# Minibinder substitutions against a Chitinophaga polyketide cyclase / dehydrase and lipid transport protein

Target sequence: MKRILTLLLICCSTAAMAQMEAAKKIIPDYTHETMLKSSPSKIWRVISNLPQVKDYANGTIKDVQIVTDRDTRYRDITFTDNRKRRDIIDQVHDSYKFFVFSIVSPLPNGVTHATVTALVESMPDKDDMSVVRWSIILEGDKGGRKPLVDTLSAEIGNYEAGLKKLLEQ

Starting binder sequence: SDYDQLQELTKLAEKVLKEEAAKVEAIGDPKLKQQIEEIKPVFAELDGSKNVSMMYFLIEIFMSLIRELLKNIKALQ

Here is the predicted structure of the unmutated complex.
Amino acid sequence: MKRILTLLLICCSTAAMAQMEAAKKIIPDYTHETMLKSSPSKIWRVISNLPQVKDYANGTIKDVQIVTDRDTRYRDITFTDNRKRRDIIDQVHDSYKFFVFSIVSPLPNGVTHATVTALVESMPDKDDMSVVRWSIILEGDKGGRKPLVDTLSAEIGNYEAGLKKLLEQ
Amino acid sequence: SDYDQLQELTKLAEKVLKEEAAKVEAIGDPKLKQQIEEIKPVFAELDGSKNVSMMYFLIEIFMSLIRELLKNIKALQ
């Protein structure tokens, strides 16, 4: 088994990499890819500037406050419909252009953990195109997951629309 | 469980890293060797993690770095 996998030198992933790609799709509750006519660096400067989520939320956020308590960063959002949410900023990794936040509150009953990730990559075949890979990872009862996935995936859709407006001419 | 699935992905990631490091060693290109050396600490942090969200984060980074390596290997052929 291992020896067969080590012999793959063609332009395809290894068999283990293919297994990783397939298994990775099962773990998140939602994934989405946003294609942007912008460089990875320009996109990352926007995403990593935490207050700027207001600018690319497509008009759905009216206020953002970044709160630092010791070595923990929170992002307090007031949406235009007056809902409030507190996020914890888990990772802002400049070298890999990878952003992770988790929802502190509110969470639907039964959901014990909720994480959103964004990874910014160049596209292999297009010099002026980039992709943002979004993922939602939830833990807890299945009954509570669906409403939160619907809310967060709509939020990602607004981020996609807002990033296109902000970064594409 | 999500933790058990992520542990399986970590085992697959180790297998991928070993296989690609062997290919890169056979090719002998110094830029590819440097890429492997940059991937190793990401795997080490993944292998030591027990937090589901952190494990998924590190797997995403690992796979992104491997995709870039594979692209660069293809460009040499």

The target was a Chitinophaga protein of the polyketide cyclase / dehydrase and lipid transport family, possibly one domain of it. Its site combined a helical stretch bearing Met17, Met20, Glu21, Lys24 and Ile27 with strands bearing Gln91, Phe98, Ser135, Ile137 and Glu139, plus the loop residues Pro28 and Tyr96. The 77-residue binder laid its first helix along the helical stretch, while its third helix spanned both parts.

All structures and outcomes here were computed, and none was measured in a laboratory. Each trial was made from, and compared with, the best design so far, called the baseline.

## Ser53Gly/Met54Ile/Tyr56Phe

These three substitutions in the binder's third helix increased predicted affinity greatly. Ser53 had rested on target Thr115, which Gly53 only grazed. Ile54 kept the methionine's contact with target Gln91 and added Asp90. Phe56 stayed against target Lys24, Pro28 and Ile137, but lacked the hydroxyl that had bonded to Ser135.

The binder also shifted, bringing its Asp2 near target Glu139. Smaller side chains may have let the helix settle differently, though no single substitution could be credited. All three were carried forward.

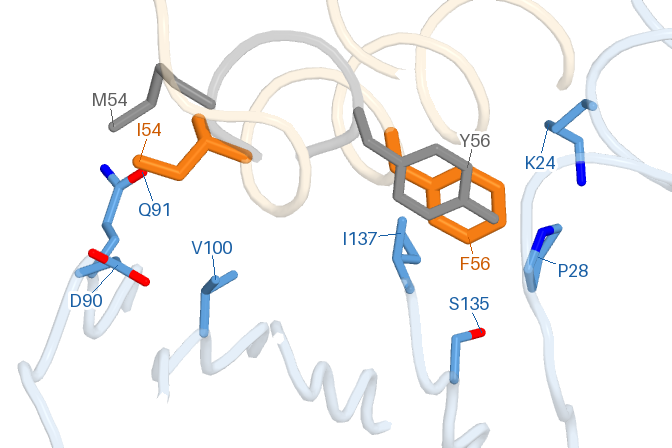
Tyr56Phe and Met54Ile, with old side chains in gray, new ones in orange and target residues, including Lys24, Gln91 and Ile137, in blue. These views use one predicted model apiece and draw its polar contacts as dashes; the text counts only contacts that most of the models share.

## Asp2Val

Asp2Val, in the loop at the binder's N-terminus, was superior by the score. The aspartate had lain close to two target acids, Asp29 and Glu139. Valine gave up contact with target Ile27 but kept Ile137, Glu139 and a backbone hydrogen bond to the latter. It probably relieved charge repulsion while offering Ile137 a nonpolar partner. Val2 joined the baseline.

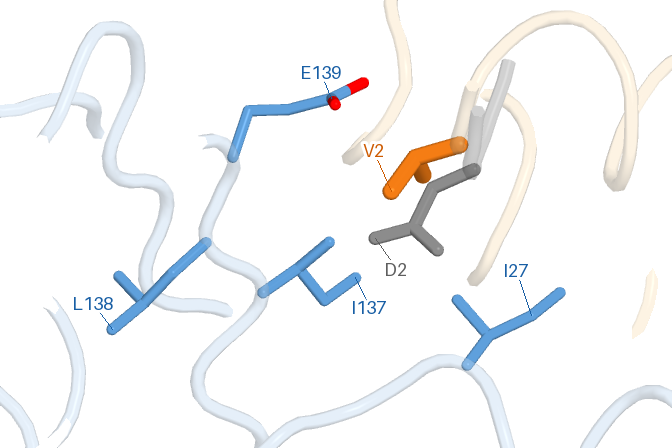
Asp2Val beside target Ile27, Ile137, Leu138 and Glu139.

## Phe56Tyr

Restoring tyrosine at binder position 56 left predicted affinity about the same. Both rings touched target Lys24, Ile27, Pro28, Ser135 and Ile137, and the earlier hydrogen bond to Ser135 did not return. The hydroxyl seemed to add little, and Phe56 stayed.

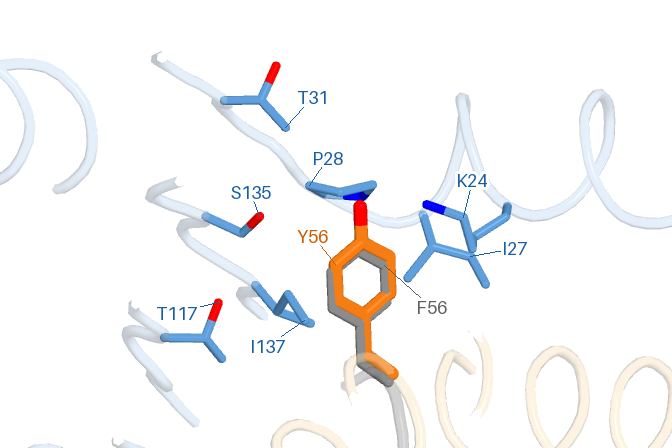
Phe56Tyr with target Lys24, Ile27, Pro28, Ser135 and Ile137.

## Ala13Phe

With Ala13Phe in the first helix, the modelled interface deteriorated sharply. Alanine had only brushed target Met20, whereas the ring pressed against it. Binder Gln5 and Leu6 moved from target Ile27 to Ile26, and binder Val2 lost target Ile137. The extra bulk probably displaced the helix, and Ala13 was retained.

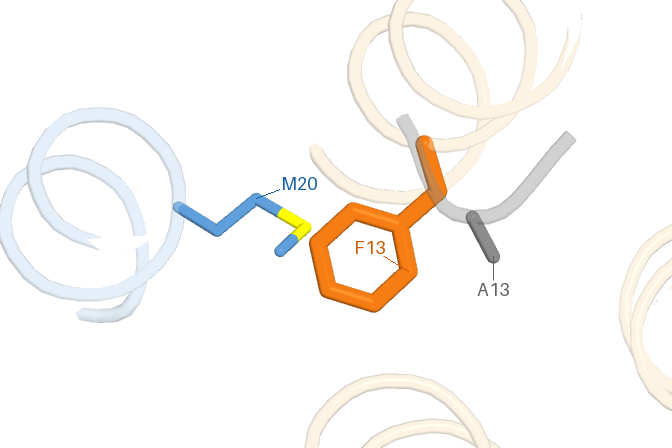
Ala13Phe next to target Met20.

## Phe56Ile

The calculation disfavored Phe56Ile. The ring had bridged the target's helical stretch and strands, but isoleucine reached only target Ile137. Its branching next to the backbone may have fitted this helical position poorly. The baseline kept phenylalanine.

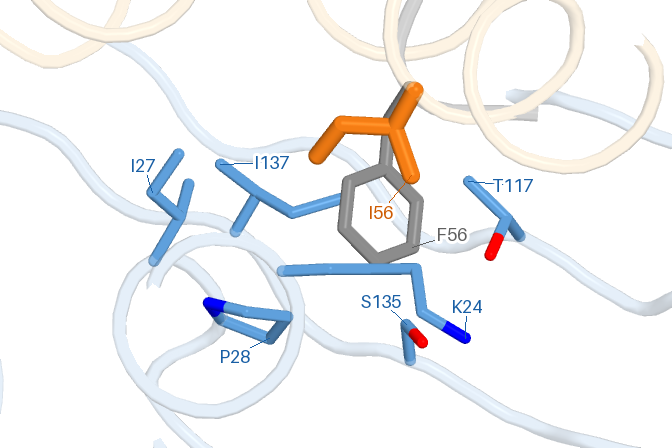
Phe56Ile among target Lys24, Ile27, Pro28, Ser135 and Ile137.

## Val52Lys

Predicted affinity decreased with Val52Lys, at the start of the third helix. Valine had skimmed target His113 and Thr115. Lysine lay against His113 and formed a salt bridge with target Glu139, while binder Val2 lost its backbone hydrogen bond to that residue. The new charge pair may have disturbed its surroundings more than it helped, and it was not adopted.

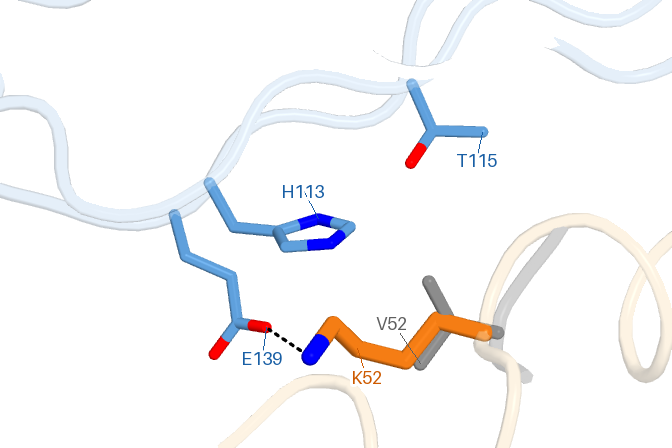
Val52Lys with target His113, Thr115 and Glu139.

## Arg67Lys

Arg67Lys, farther along the third helix, was level with the baseline by the score. Lysine preserved the salt bridge to target Glu21 and added contact with Met17. Either positive side chain appeared to serve, and Arg67 remained.

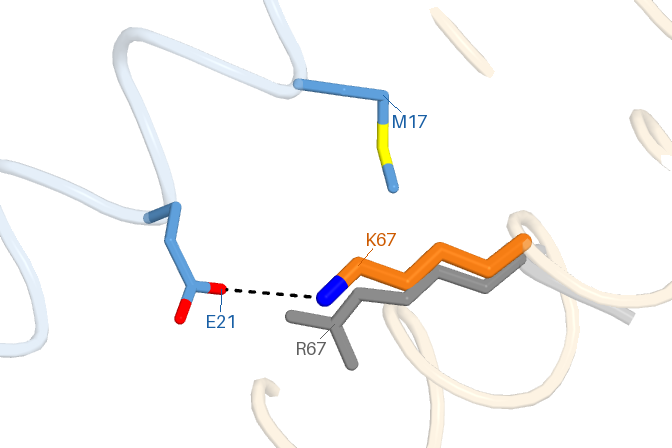
Arg67Lys near target Met17 and Glu21.

## Leu58Val

Leu58Val in the third helix was inferior by the score. Leucine had leaned on target Tyr96 and Phe98, whereas valine made no lasting target contact. Binder Glu45 also lost its hydrogen bond to target His93. These losses need not have been the cause, since valine also suits helices less well than leucine. Leu58 was kept.

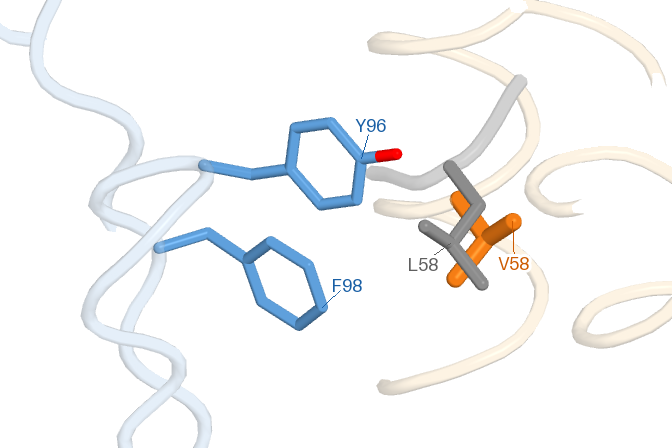
Leu58Val beside target Tyr96 and Phe98.

## Met63Tyr

The modelled interface deteriorated with Met63Tyr in the third helix. Tyrosine kept the contacts with target Met17, Met20 and Glu21 and added a hydrogen bond to Glu21. However, binder Glu60 lost its salt bridge with target Lys24. A rigid ring probably fitted this surface less easily than the flexible methionine, which stayed.

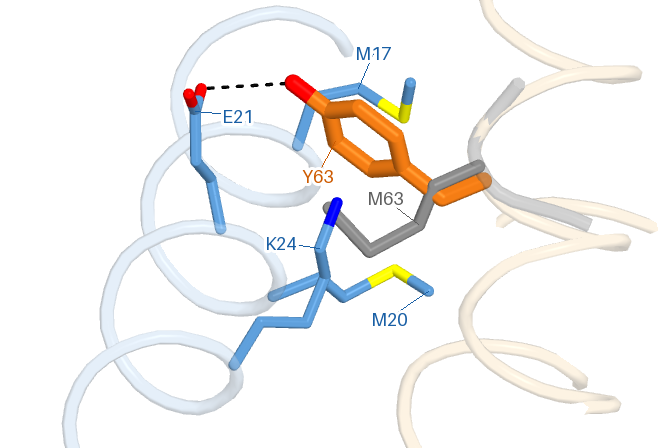
Met63Tyr with target Met17, Met20, Glu21 and Lys24.

## Leu6Ile/Leu9Arg/Phe56Ile

This combination across the first and third helices was strongly disfavored by the calculation. Ile6 lost the leucine's contact with target Ile27 and scarcely reached Ile26. Arg9 still met target Met20 and Ala23 and bonded to the Lys24 backbone, while Ile56 touched only target Ile26.

The binder shifted, and its Val2 came away from target Ile137 and Glu139. Phe56Ile alone had cost less, suggesting that the first-helix substitutions added to the loss, but their shares could not be separated. None was carried forward.

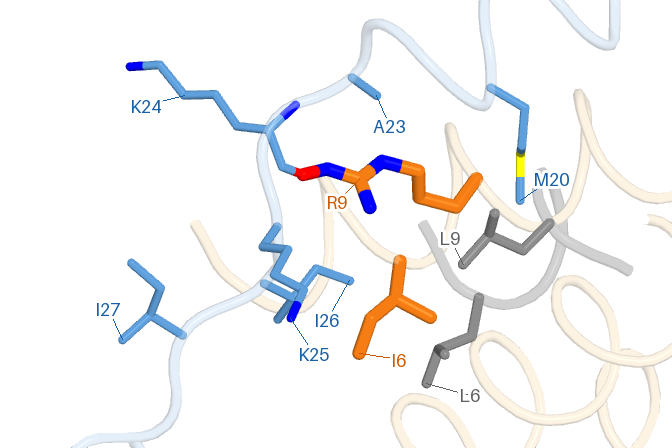
Leu9Arg and Leu6Ile with target Met20, Ala23, Lys24, Ile26 and Ile27.

## Val52Arg

Val52Arg made no appreciable difference to predicted affinity. Like lysine, arginine contacted target His113 and paired with Glu139, but here binder Val2 kept its backbone hydrogen bond. The longer side chain may have been easier to accommodate. With no net gain from the salt bridge, Val52 remained.

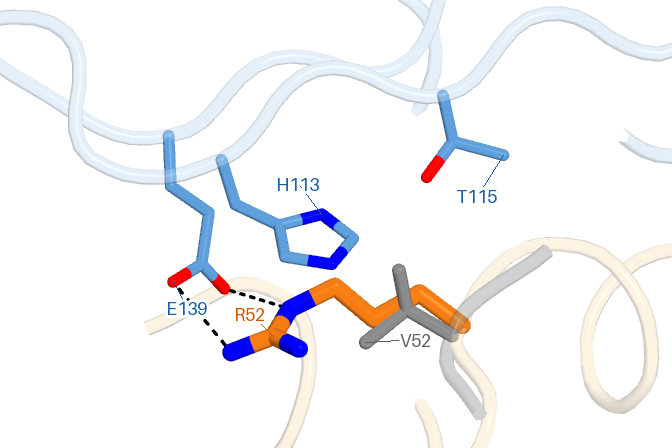
Val52Arg near target His113, Thr115 and Glu139.

## Ile59Trp

Ile59Trp, in the middle of the third helix, lowered predicted affinity. Isoleucine had sat against target Lys24, whereas tryptophan met Met20. Binder Leu9, Phe56 and Glu60 lost contact with target Lys24, Ser135 and Leu119, respectively. The large indole probably crowded this region, and the baseline was unchanged.

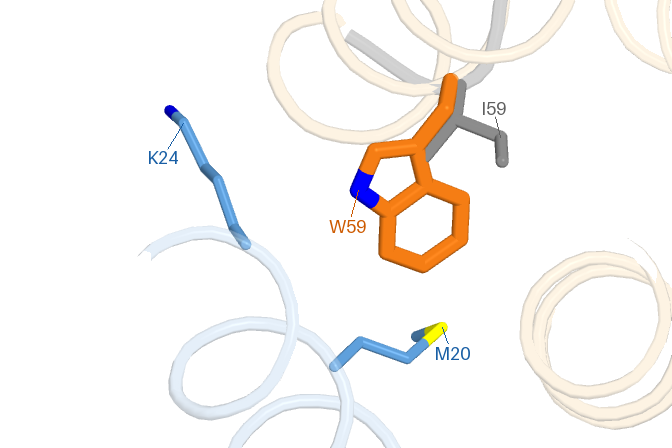
Ile59Trp with target Met20 and Lys24.

## Leu58Ala

The calculation was about neutral toward Leu58Ala. As with valine, the contacts with target Tyr96 and Phe98 disappeared, along with the bond from binder Glu45 to target His93. Those losses therefore did not explain the valine result, and alanine's greater preference for helices may have made the difference. The baseline retained Leu58.

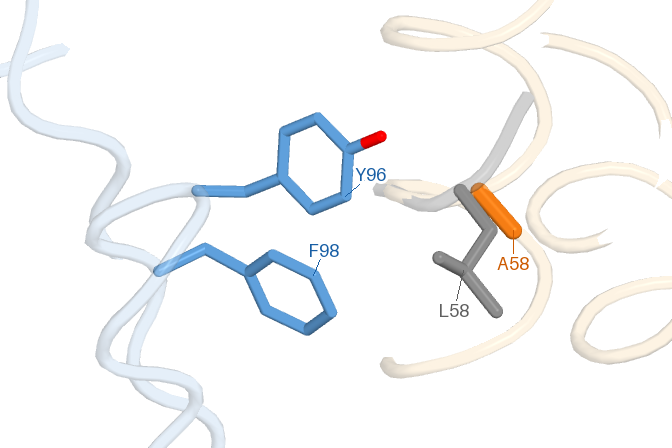
Leu58Ala next to target Tyr96 and Phe98.

## Phe57Ala

The modelled interface improved greatly with Phe57Ala in the third helix. The ring had lain against target Phe98, Thr117, Ala118 and Leu119, and alanine kept only Phe98. On the first helix, binder Ala13, Val16 and Glu19 gained contact with target Met20, Ala16 and Cys12, respectively, although binder Val2 lost its backbone bond to target Glu139.

The ring may have propped the binder off the strands, so that removing it let both helices seat better. Ala57 entered the baseline.

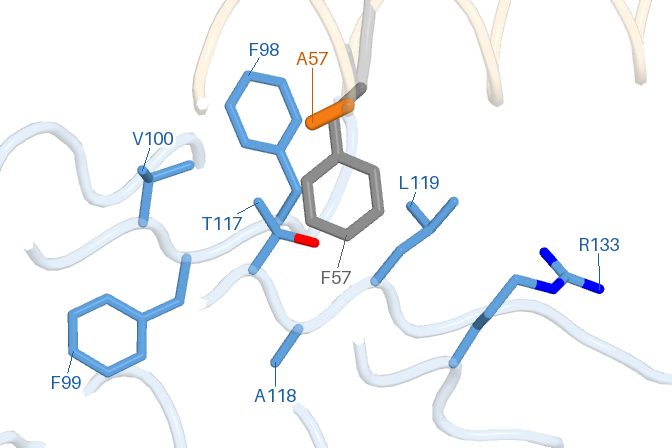
Phe57Ala with target Phe98, Val100, Thr117, Ala118 and Leu119.

## Glu37Lys/Phe56Tyr/Arg67Asp

Together, these substitutions roughly matched the new baseline by the score. Position 37, in the binder's second helix, had no persistent target contact with either charge, and Tyr56 reproduced the contacts of phenylalanine. Asp67 gave up the salt bridge to target Glu21 and only grazed Met17. That bridge seemed dispensable, unless the other substitutions offset its loss. The set was not adopted.

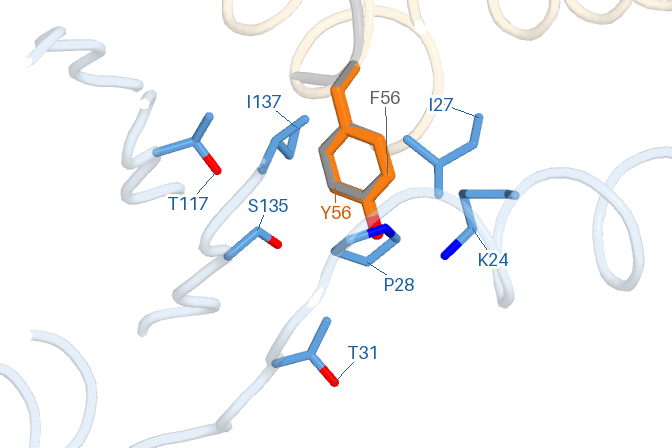
Phe56Tyr among target Lys24, Ile27, Pro28, Ser135 and Ile137.

## Phe56Leu

Predicted affinity held about steady with Phe56Leu. Of the ring's partners, leucine retained only target Ile137, just as isoleucine had, so these contacts did not explain their different outcomes. Leucine branches farther from the backbone and may have suited the helix better, although the two were tried on different baselines. Phe56 stayed.

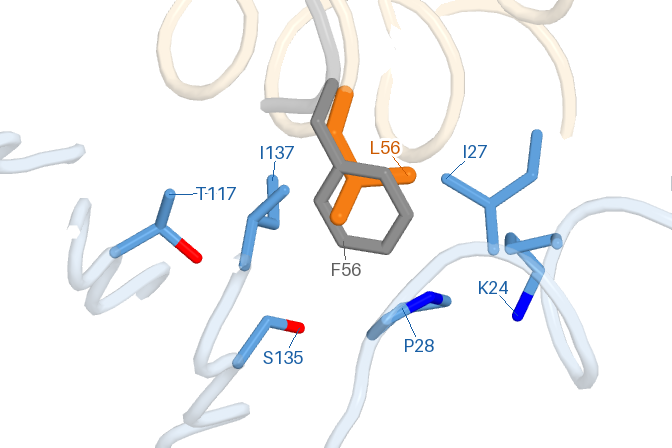
Phe56Leu with target Lys24, Ile27, Pro28, Ser135 and Ile137.

## Phe56Lys

Phe56Lys was inferior to the baseline by the score. Lysine touched target Pro28 and Ile137 and hydrogen-bonded to Ser135, but no longer reached Lys24 or Ile27. A positive charge was probably unwelcome in this largely nonpolar patch near target Lys24. The substitution was dropped.

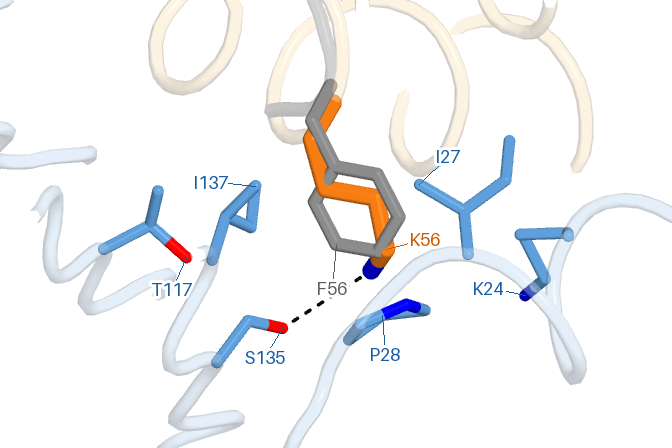
Phe56Lys beside target Lys24, Ile27, Pro28, Ser135 and Ile137.

## Asp2Val/Ser53Gly/Met54Ile/Tyr56Phe/Phe57Ala

The best design overall carried these five substitutions. It was far superior to the start by the score, and its interface was predicted with confidence.

Final binder sequence: SVYDQLQELTKLAEKVLKEEAAKVEAIGDPKLKQQIEEIKPVFAELDGSKNVGIMFALIEIFMSLIRELLKNIKALQ

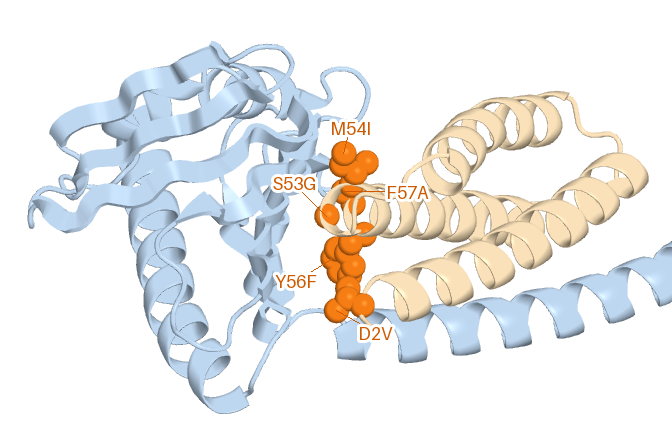
The whole final complex, with the target in pale blue, the binder in pale orange and side chains that differ from the start as orange spheres.

## What the target wants from a binder

The predictions favored a mostly nonpolar face without excess bulk. Binder Leu6, Leu9, Ile59 and Met63 covered the target's helical stretch, while binder Ile54 and Ile61 lay on the strands. Binder position 56 suited phenylalanine, tyrosine or leucine against target Ile137, and position 2 did better with valine than with an acid near target Glu139. Alanine was strongly preferred to phenylalanine at binder positions 13 and 57. Gly53 and Ile54 were supported only as part of a combination.

The calculation disfavored large rings at binder positions 59 and 63, the β-branched Ile56 and Val58, and lysine at 52 or 56. Added salt bridges and hydrogen bonds at positions 52, 56 and 63 brought no predicted gain, which suggested that fit mattered more here than extra polar contacts.